# Side-chain changes at a minibinder's interface with a DUF86 protein

The target was a DUF86 domain-containing protein from Sphingomonadales.

Target sequence: MTAPETAILQALDSSAATIAVGVQETLDLLGPPPASPAAFDALDRVQRTAATALLKRIEQQQDILARMFRTALIADGVDIAPMTARDIANRMEKLGVIPDAAGWSALVRLRNRLAHEYPLNPHQQHQRLLDAIAAAPLLDAIHSSLADFLRRQALLPVKG

Starting minibinder: MEKELKKEIKKLKKKLEKKFKGTREFEQIKKLLNIVENSDNYSKDRLKSLISLLKMEKKFVKREGGEFSEEAIELLDVAIEYLKSLL

Predicted complex (target, then binder):
């Protein structure tokens, strides 16, 4: 019997995998990270488009993983209504899904900067890009760890 | 101190690259190290965030164990010390 949360987790995992492919394609188009605001300003049209896409894809991936955390706890019978985002992160650390709740909090703060702050100058635009590039490998690691955990719980199918 | 730490990061990165170039594990840590090497203009808040991300990466690497993990942890520790020196 498939619970509603299992179907939701399968859809979110598929979306996370698709976004991860997009992140890697975007990083390939961007090439080496620009070493300075001047190098950022010198990016060509394709690289600029890739940079913008990267920022959005990092935001989306963090949001998907956060929803997967909550859905996994609901599937495990946990009442998440009284839980704060910190409570959820602490629970994910306790379950071994993430190794460090403080690291997850840093990713949340990064995501909020990407979503809500308008960069005022090229220096800020360059820093936003560097933040997104730094986040990419950690989001990949968290997604892999979460997917492995969910497979052990029979909430995701084994890879085919 | 800062200059010496940055030089040590490059040395340890080359050492790790010789053994693990092209592996998923090295390529992921390489992305973080490239940002560390370009972080001299980061605000204190961004430096603290990056330190938190490196600490999380260190814990992921520690879970894997083995020769890669031992050398990668040494490198990540120096990178964290470098970032702290910029605070």
């Amino acid at each position: 019997m498939t619970a509603p949360e299992t179907a939701i987790l399968q859809a979110l995992d598929s979306s996370a995998a698709t976004i991860a492919v997009g992140v890697q394609e975007t990083l390939d188009l961007l090439g080496p990270p620009p070493a300075s605001p001047a190098a950022f300003d010198a990016l060509d049209r394709v690289q600029r488009t890739a940079a913008t896409a990267l920022l959005k894809r990092i935001e989306q991936q963090q949001d998907i993983l956060a929803r997967m955390f909550r859905t996994a706890l609901i599937a495990d019978g946990v009442d998440i209504a009284p839980m704060t985002a910190r409570d959820i992160a602490n629970r994910m650390e306790k379950l071994g899904v993430i190794p460090d709740a403080a690291g997850w909090s840093a990713l949340v703060r990064l995501r909020n900067r990407l979503a809500h702050e308008y960069p005022l100058n090229p220096h800020q635009q360059h820093q936003r890009l560097l933040d997104a590039i730094a986040a990419a490998p950690l989001l990949d690691a968290i997604h892999s760890s979460l997917a492995d955990f969910l497979r052990r719980q029979a909430l995701l199918p084994v890879k085919g | 101190m800062e200059k010496e730490l940055k030089k040590e990061i490059k040395k340890l990165k080359k050492k790790l690259e010789k053994k693990f170039k092209g592996t998923r594990e090295f390529e992921q840590i390489k992305k973080l190290l490239n940002i560390v090497e370009n972080s001299d203009n980061y605000s204190k808040d961004r430096l603290k965030s990056l330190i938190s991300l490196l600490k999380m990466e260190k814990k992921f690497v520690k879970r894997e164990g083995g020769e890669f993990s031992e050398e990668a942890i040494e490198l990540l520790d120096v990178a964290i010390e470098y970032l702290k020196s910029l605070l």

All structures and effects described here came from computer predictions, and none was confirmed by experiment.

## The polar patch around target Gln127

The first mutant, R46Q, scored below the starting design. On binder helix 3, Arg46 had hydrogen-bonded to target Gln127 and formed a salt bridge with Asp131, whereas glutamine only grazed Gln127 and Arg113. Those bonds apparently outweighed any repulsion between binder Arg46 and target Arg113, and arginine stayed.

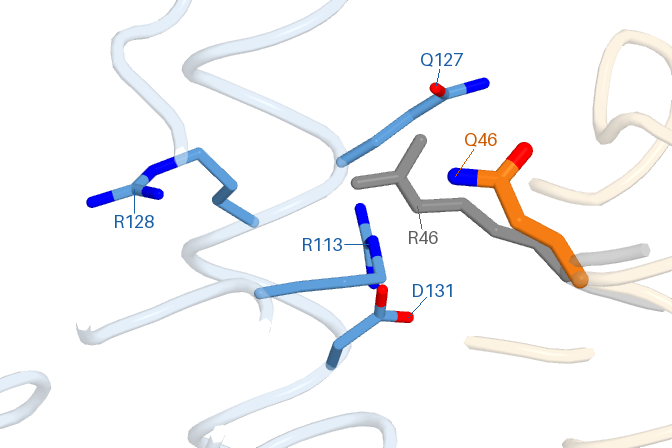
R46Q beside target Arg113, Gln127 and Asp131, with the old side chain in gray, the new one in orange and target residues in blue. Each close-up shows one of several predicted models, with close polar atoms joined by dashes; the discussion ignores those that don't recur across predictions.

## Where helices 2 and 3 meet the target

Combining N34L on helix 2, S43A in the following loop and L53D on helix 3 made binding far less likely, by the model. The mutant could not be placed reliably, so its contacts were unknown. Binder Leu53 had rested against target Ala106, Leu107 and Leu138, and the cost of burying a charge among these nonpolar residues made aspartate the likeliest culprit.

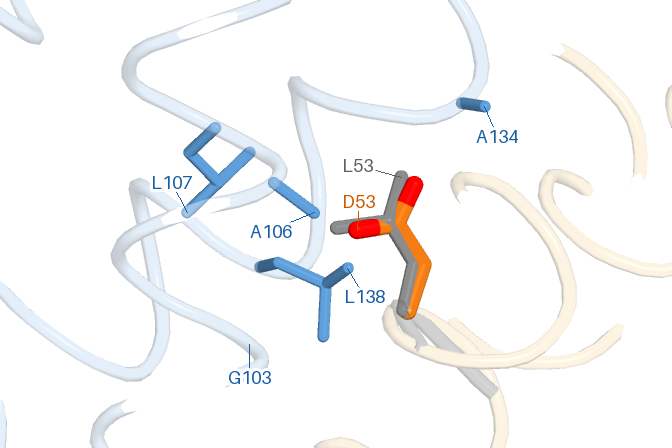
L53D laid onto the earlier design's pose, near target Ala106, Leu107 and Leu138.

K31F on helix 2, paired with Y42E in the loop, was predicted to bind far more weakly. Binder Phe31 met target Ile133 in place of lysine's partners, Leu27 and Pro137. Binder Tyr42 had lain against target Gln127 and Leu130 and hydrogen-bonded to Asp131, but glutamate only brushed Gln127. An acid may have been unwelcome near Asp131, though either change could have done the damage.

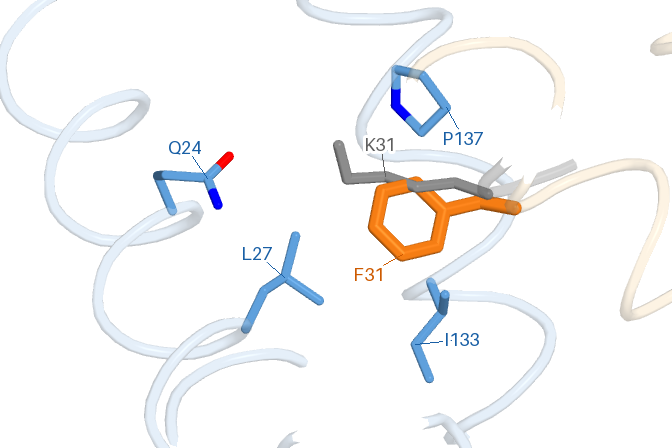
K31F with target Leu27, Ile133 and Pro137.

When K31F was paired with L75Y on helix 4, the predicted effect was negative. Binder Phe31 reached target Leu27, Pro33 and Ile133, but both it and binder Gln28 lacked the earlier contact with Pro137. Position 75 had no consistent target contact before or after, which pointed toward the phenylalanine without isolating it.

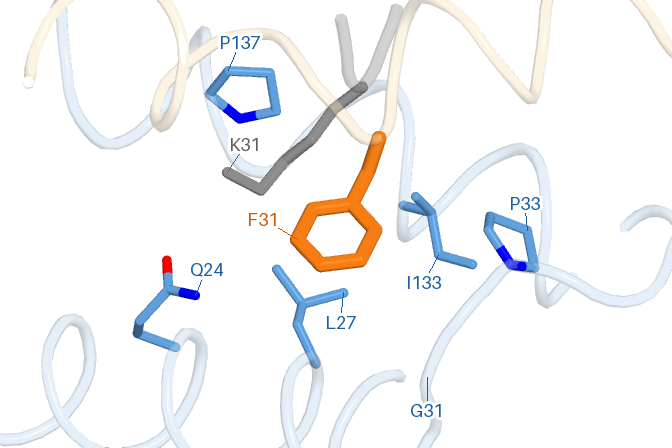
K31F among target Leu27, Pro33, Ile133 and Pro137.

The mutant carrying N34D and L53M was expected to be a stronger binder. Binder Met53 kept leucine's contacts with target Leu107 and Leu138 and traded Ala106 for Ala134 and Ala135, while binder residue 34 loosened its touch on target Pro33. The longer, flexible methionine may have fitted this nonpolar pocket better, offsetting contacts lost by binder Lys31 and Arg46. Both changes entered the parent sequence, the best design so far and the basis for the next mutant.

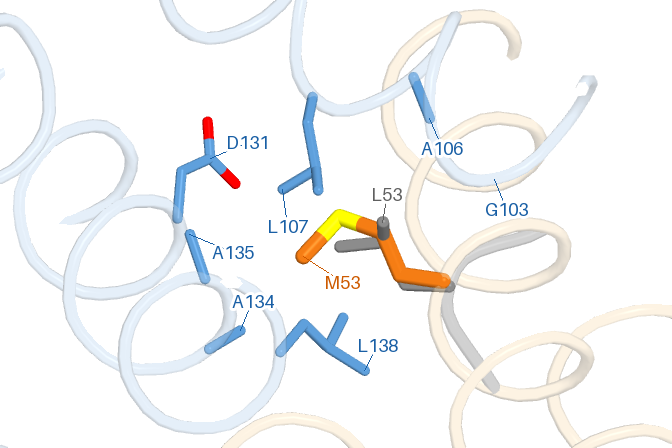
L53M among target Leu107, Ala134, Ala135 and Leu138.

R24H on helix 2, with S52Q and K59F on helix 3, scored far below the new parent sequence. Binder Arg24's salt bridge to target Asp140 became a hydrogen bond from histidine, which is usually uncharged. Binder residue 52 still only skimmed the target, and residue 59 still lay against target Pro99. Removing positive charges near target Asp140 and Asp100 was a plausible cause.

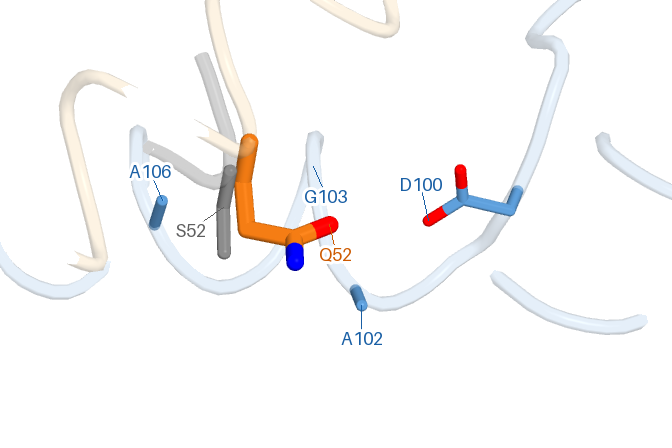
S52Q near target Asp100, Ala102, Gly103 and Ala106.

The single change M53F was predicted to bind more tightly. Phenylalanine retained methionine's contacts with target Leu107, Ala134, Ala135 and Leu138 and added Ala106, suggesting that a broad, rigid ring filled the pocket more completely. Binder Gln28 also gained a hydrogen bond to target Asp140, and binder Lys31 returned to target Leu27 and Pro137. Phe53 was carried forward.

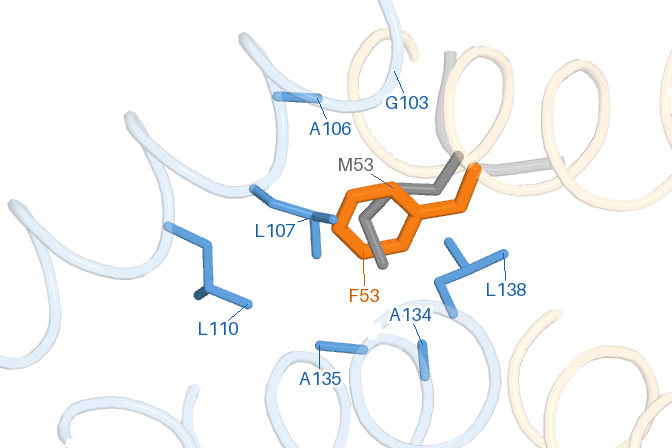
M53F among target Ala106, Leu107, Leu110, Ala134, Ala135 and Leu138.

Together, K31Y and R46Q had a strongly negative predicted effect. Binder Tyr31 kept target Leu27, exchanged Pro137 for Ile133 and hydrogen-bonded to Gln24. Binder Gln46 held on to target Gln127 but could not form the salt bridge to Asp131. The new hydrogen bond seemingly did not repay these losses.

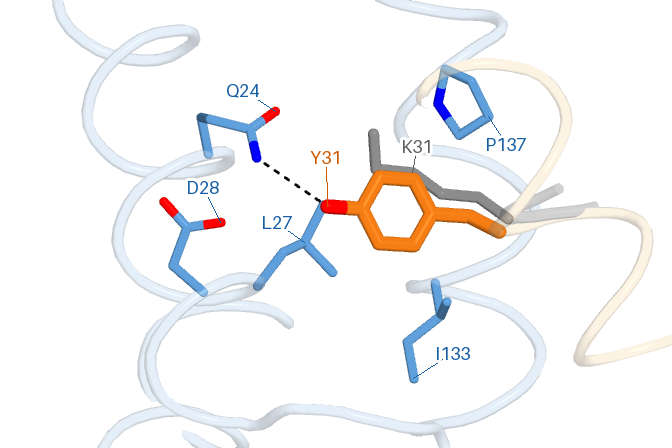
K31Y with target Gln24, Leu27, Ile133 and Pro137.

With I35F alone, on helix 2, the design was expected to be a much weaker binder. Isoleucine had nestled among target Pro33, Leu130, Ile133 and Ala134, and the mutant yielded no trustworthy arrangement of the two proteins. This site probably lacked room for the ring that had suited binder position 53.

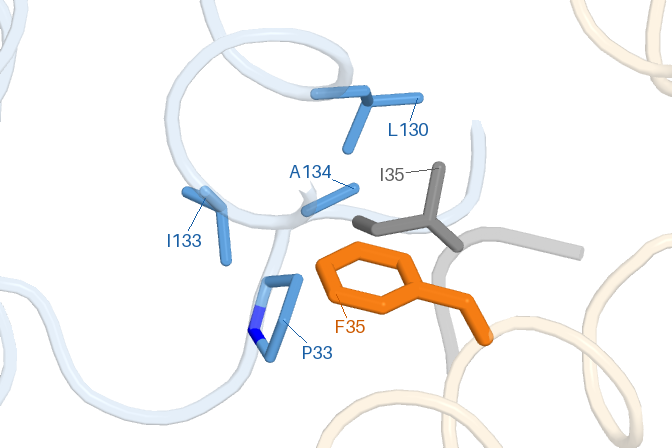
I35F with target Pro33, Leu130, Ile133 and Ala134.

A mutant with L32I on helix 2 and F53A and M56F on helix 3 scored far below the parent sequence. Binder Ala53 hardly reached target Leu138 and lost the rest of the pocket. Binder residue 32 also lost target Ala134, and residue 56 lost target Trp104. Emptying the pocket was the simplest explanation, although all three changes may have contributed.

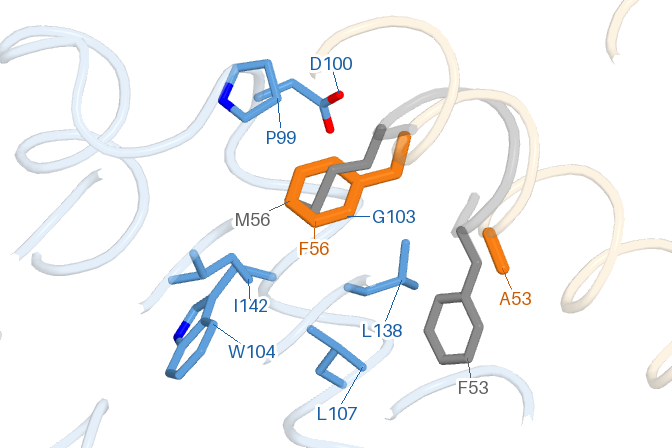
M56F and F53A with target Pro99, Trp104, Leu107, Leu138 and Ile142.

## The rim and its neighbors

S49A, on helix 3, left predicted binding essentially unchanged and was not kept. Serine had only grazed target Ala106, Arg109 and Arg113, and alanine grazed just Ala106, so the hydroxyl group seemed to contribute little.

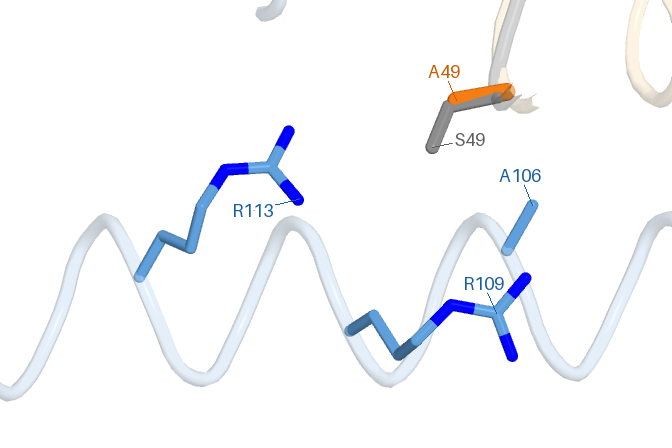
S49A near target Ala106, Arg109 and Arg113.

The charge reversal E27K, on helix 2, scored about level with the parent sequence and was set aside. Neither side chain made lasting contact with the target, which fitted the neutral result. Binder Lys31 gained a hydrogen bond to target Gln24 without evident benefit.

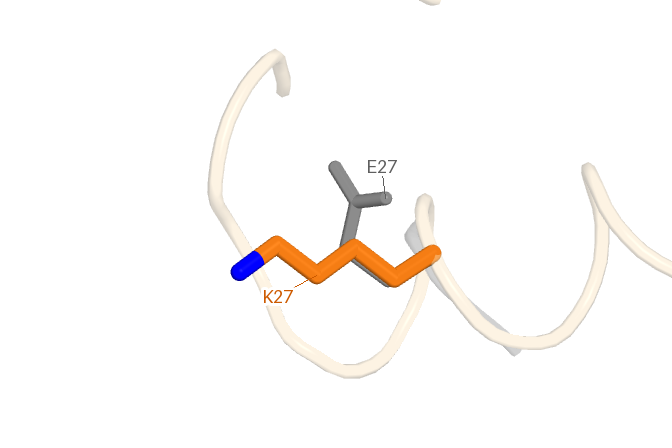
E27K, with no target residue close enough to be drawn.

By the model, D34Y with K59F was far less likely to bind. Binder Tyr34 extended aspartate's contact with target Pro33 to Ala35 and hydrogen-bonded to both backbones, while binder Phe59 stayed on target Pro99. However, binder Gln28, Lys31 and Ile35 lost their respective contacts with target Asp140, Pro137 and Pro33. Tyrosine may have displaced helix 2, but K59F had now appeared in two poorly scoring mutants and was also suspect.

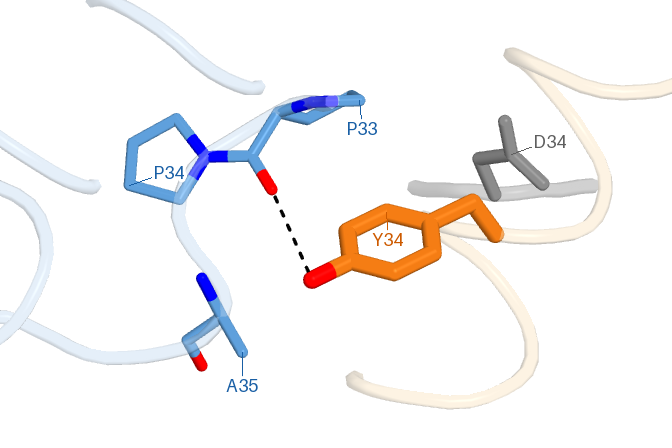
D34Y beside target Pro33, Pro34 and Ala35.

The predicted effect of S43E with R46Q was roughly neutral, so the parent sequence stood. Binder residue 43 still had no steady partner. This time binder Gln46 hydrogen-bonded to both target Gln127 and Asp131, perhaps making up for arginine's salt bridge. The earlier R46Q mutants had lacked that link to Asp131.

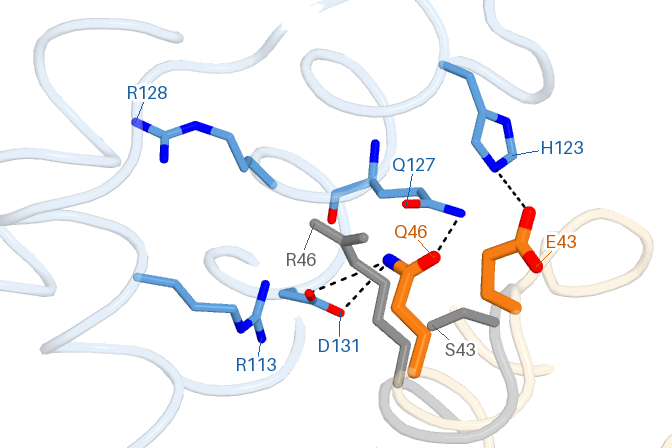
R46Q and S43E near target Arg113, Gln127 and Asp131.

Joining E27K, L32M and S43E gave a mutant predicted to bind more tightly, and all three changes were kept. Binder Met32 retained target Pro137 and exchanged Ala134 for Leu138. Binder Lys27 had no steady contact, and Glu43 only brushed target Gln127. Elsewhere in the binder, Lys31 hydrogen-bonded to target Gln24, Met56 reached target Ile98 and Lys59 formed a salt bridge with target Asp100, while Asp34 left target Pro33. Since E27K and S43E had each appeared in neutral mutants, L32M was the likeliest contributor, though it was never tested alone.

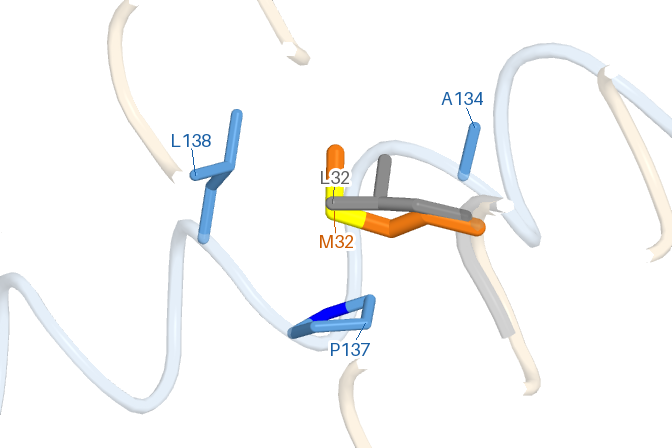
L32M with target Ala134, Pro137 and Leu138.

## The whole interface

That mutant was the best design overall. Carrying E27K, L32M, N34D, S43E and L53F, it scored far above the start and had a confidently predicted interface.

Final minibinder: MEKELKKEIKKLKKKLEKKFKGTREFKQIKKMLDIVENSDNYEKDRLKSLISFLKMEKKFVKREGGEFSEEAIELLDVAIEYLKSLL

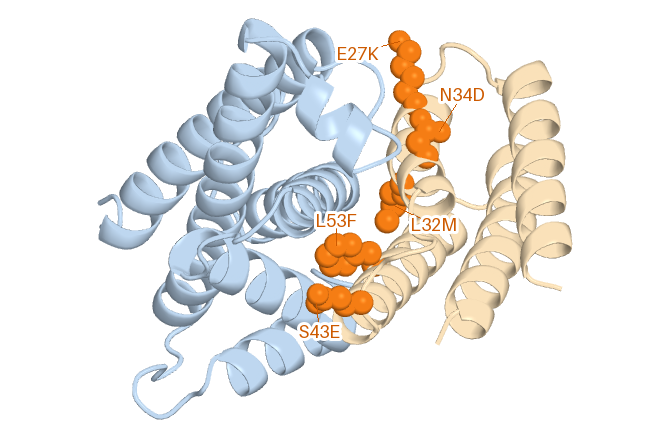
The final complex, with the target in pale blue, the binder in pale orange and side chains that differ from the start as orange spheres.

The predictions favored a nonpolar center with side chains sized to each site. Binder position 53 did best with phenylalanine, in the pocket around target Leu107 and Leu138, whereas position 35 preferred isoleucine to a ring. Binder Met32, Met56 and Phe60 completed this surface, although Phe60 was never varied.

Around that center, the favored design matched target acids with basic or hydrogen-bonding binder residues: Arg24 and Gln28 with target Asp140, Tyr42 and Arg46 with target Asp131, and Lys59 with target Asp100. Binder Lys31 offered both a nonpolar stem and a polar tip.

The predictions argued most directly against phenylalanine at binder position 35 and against losing position 46's polar bonds. Less certainly, because these changes came in combinations, they disfavored aspartate or alanine at 53, aromatic rings at 31 or 59, tyrosine at 34, glutamate at 42 and histidine at 24.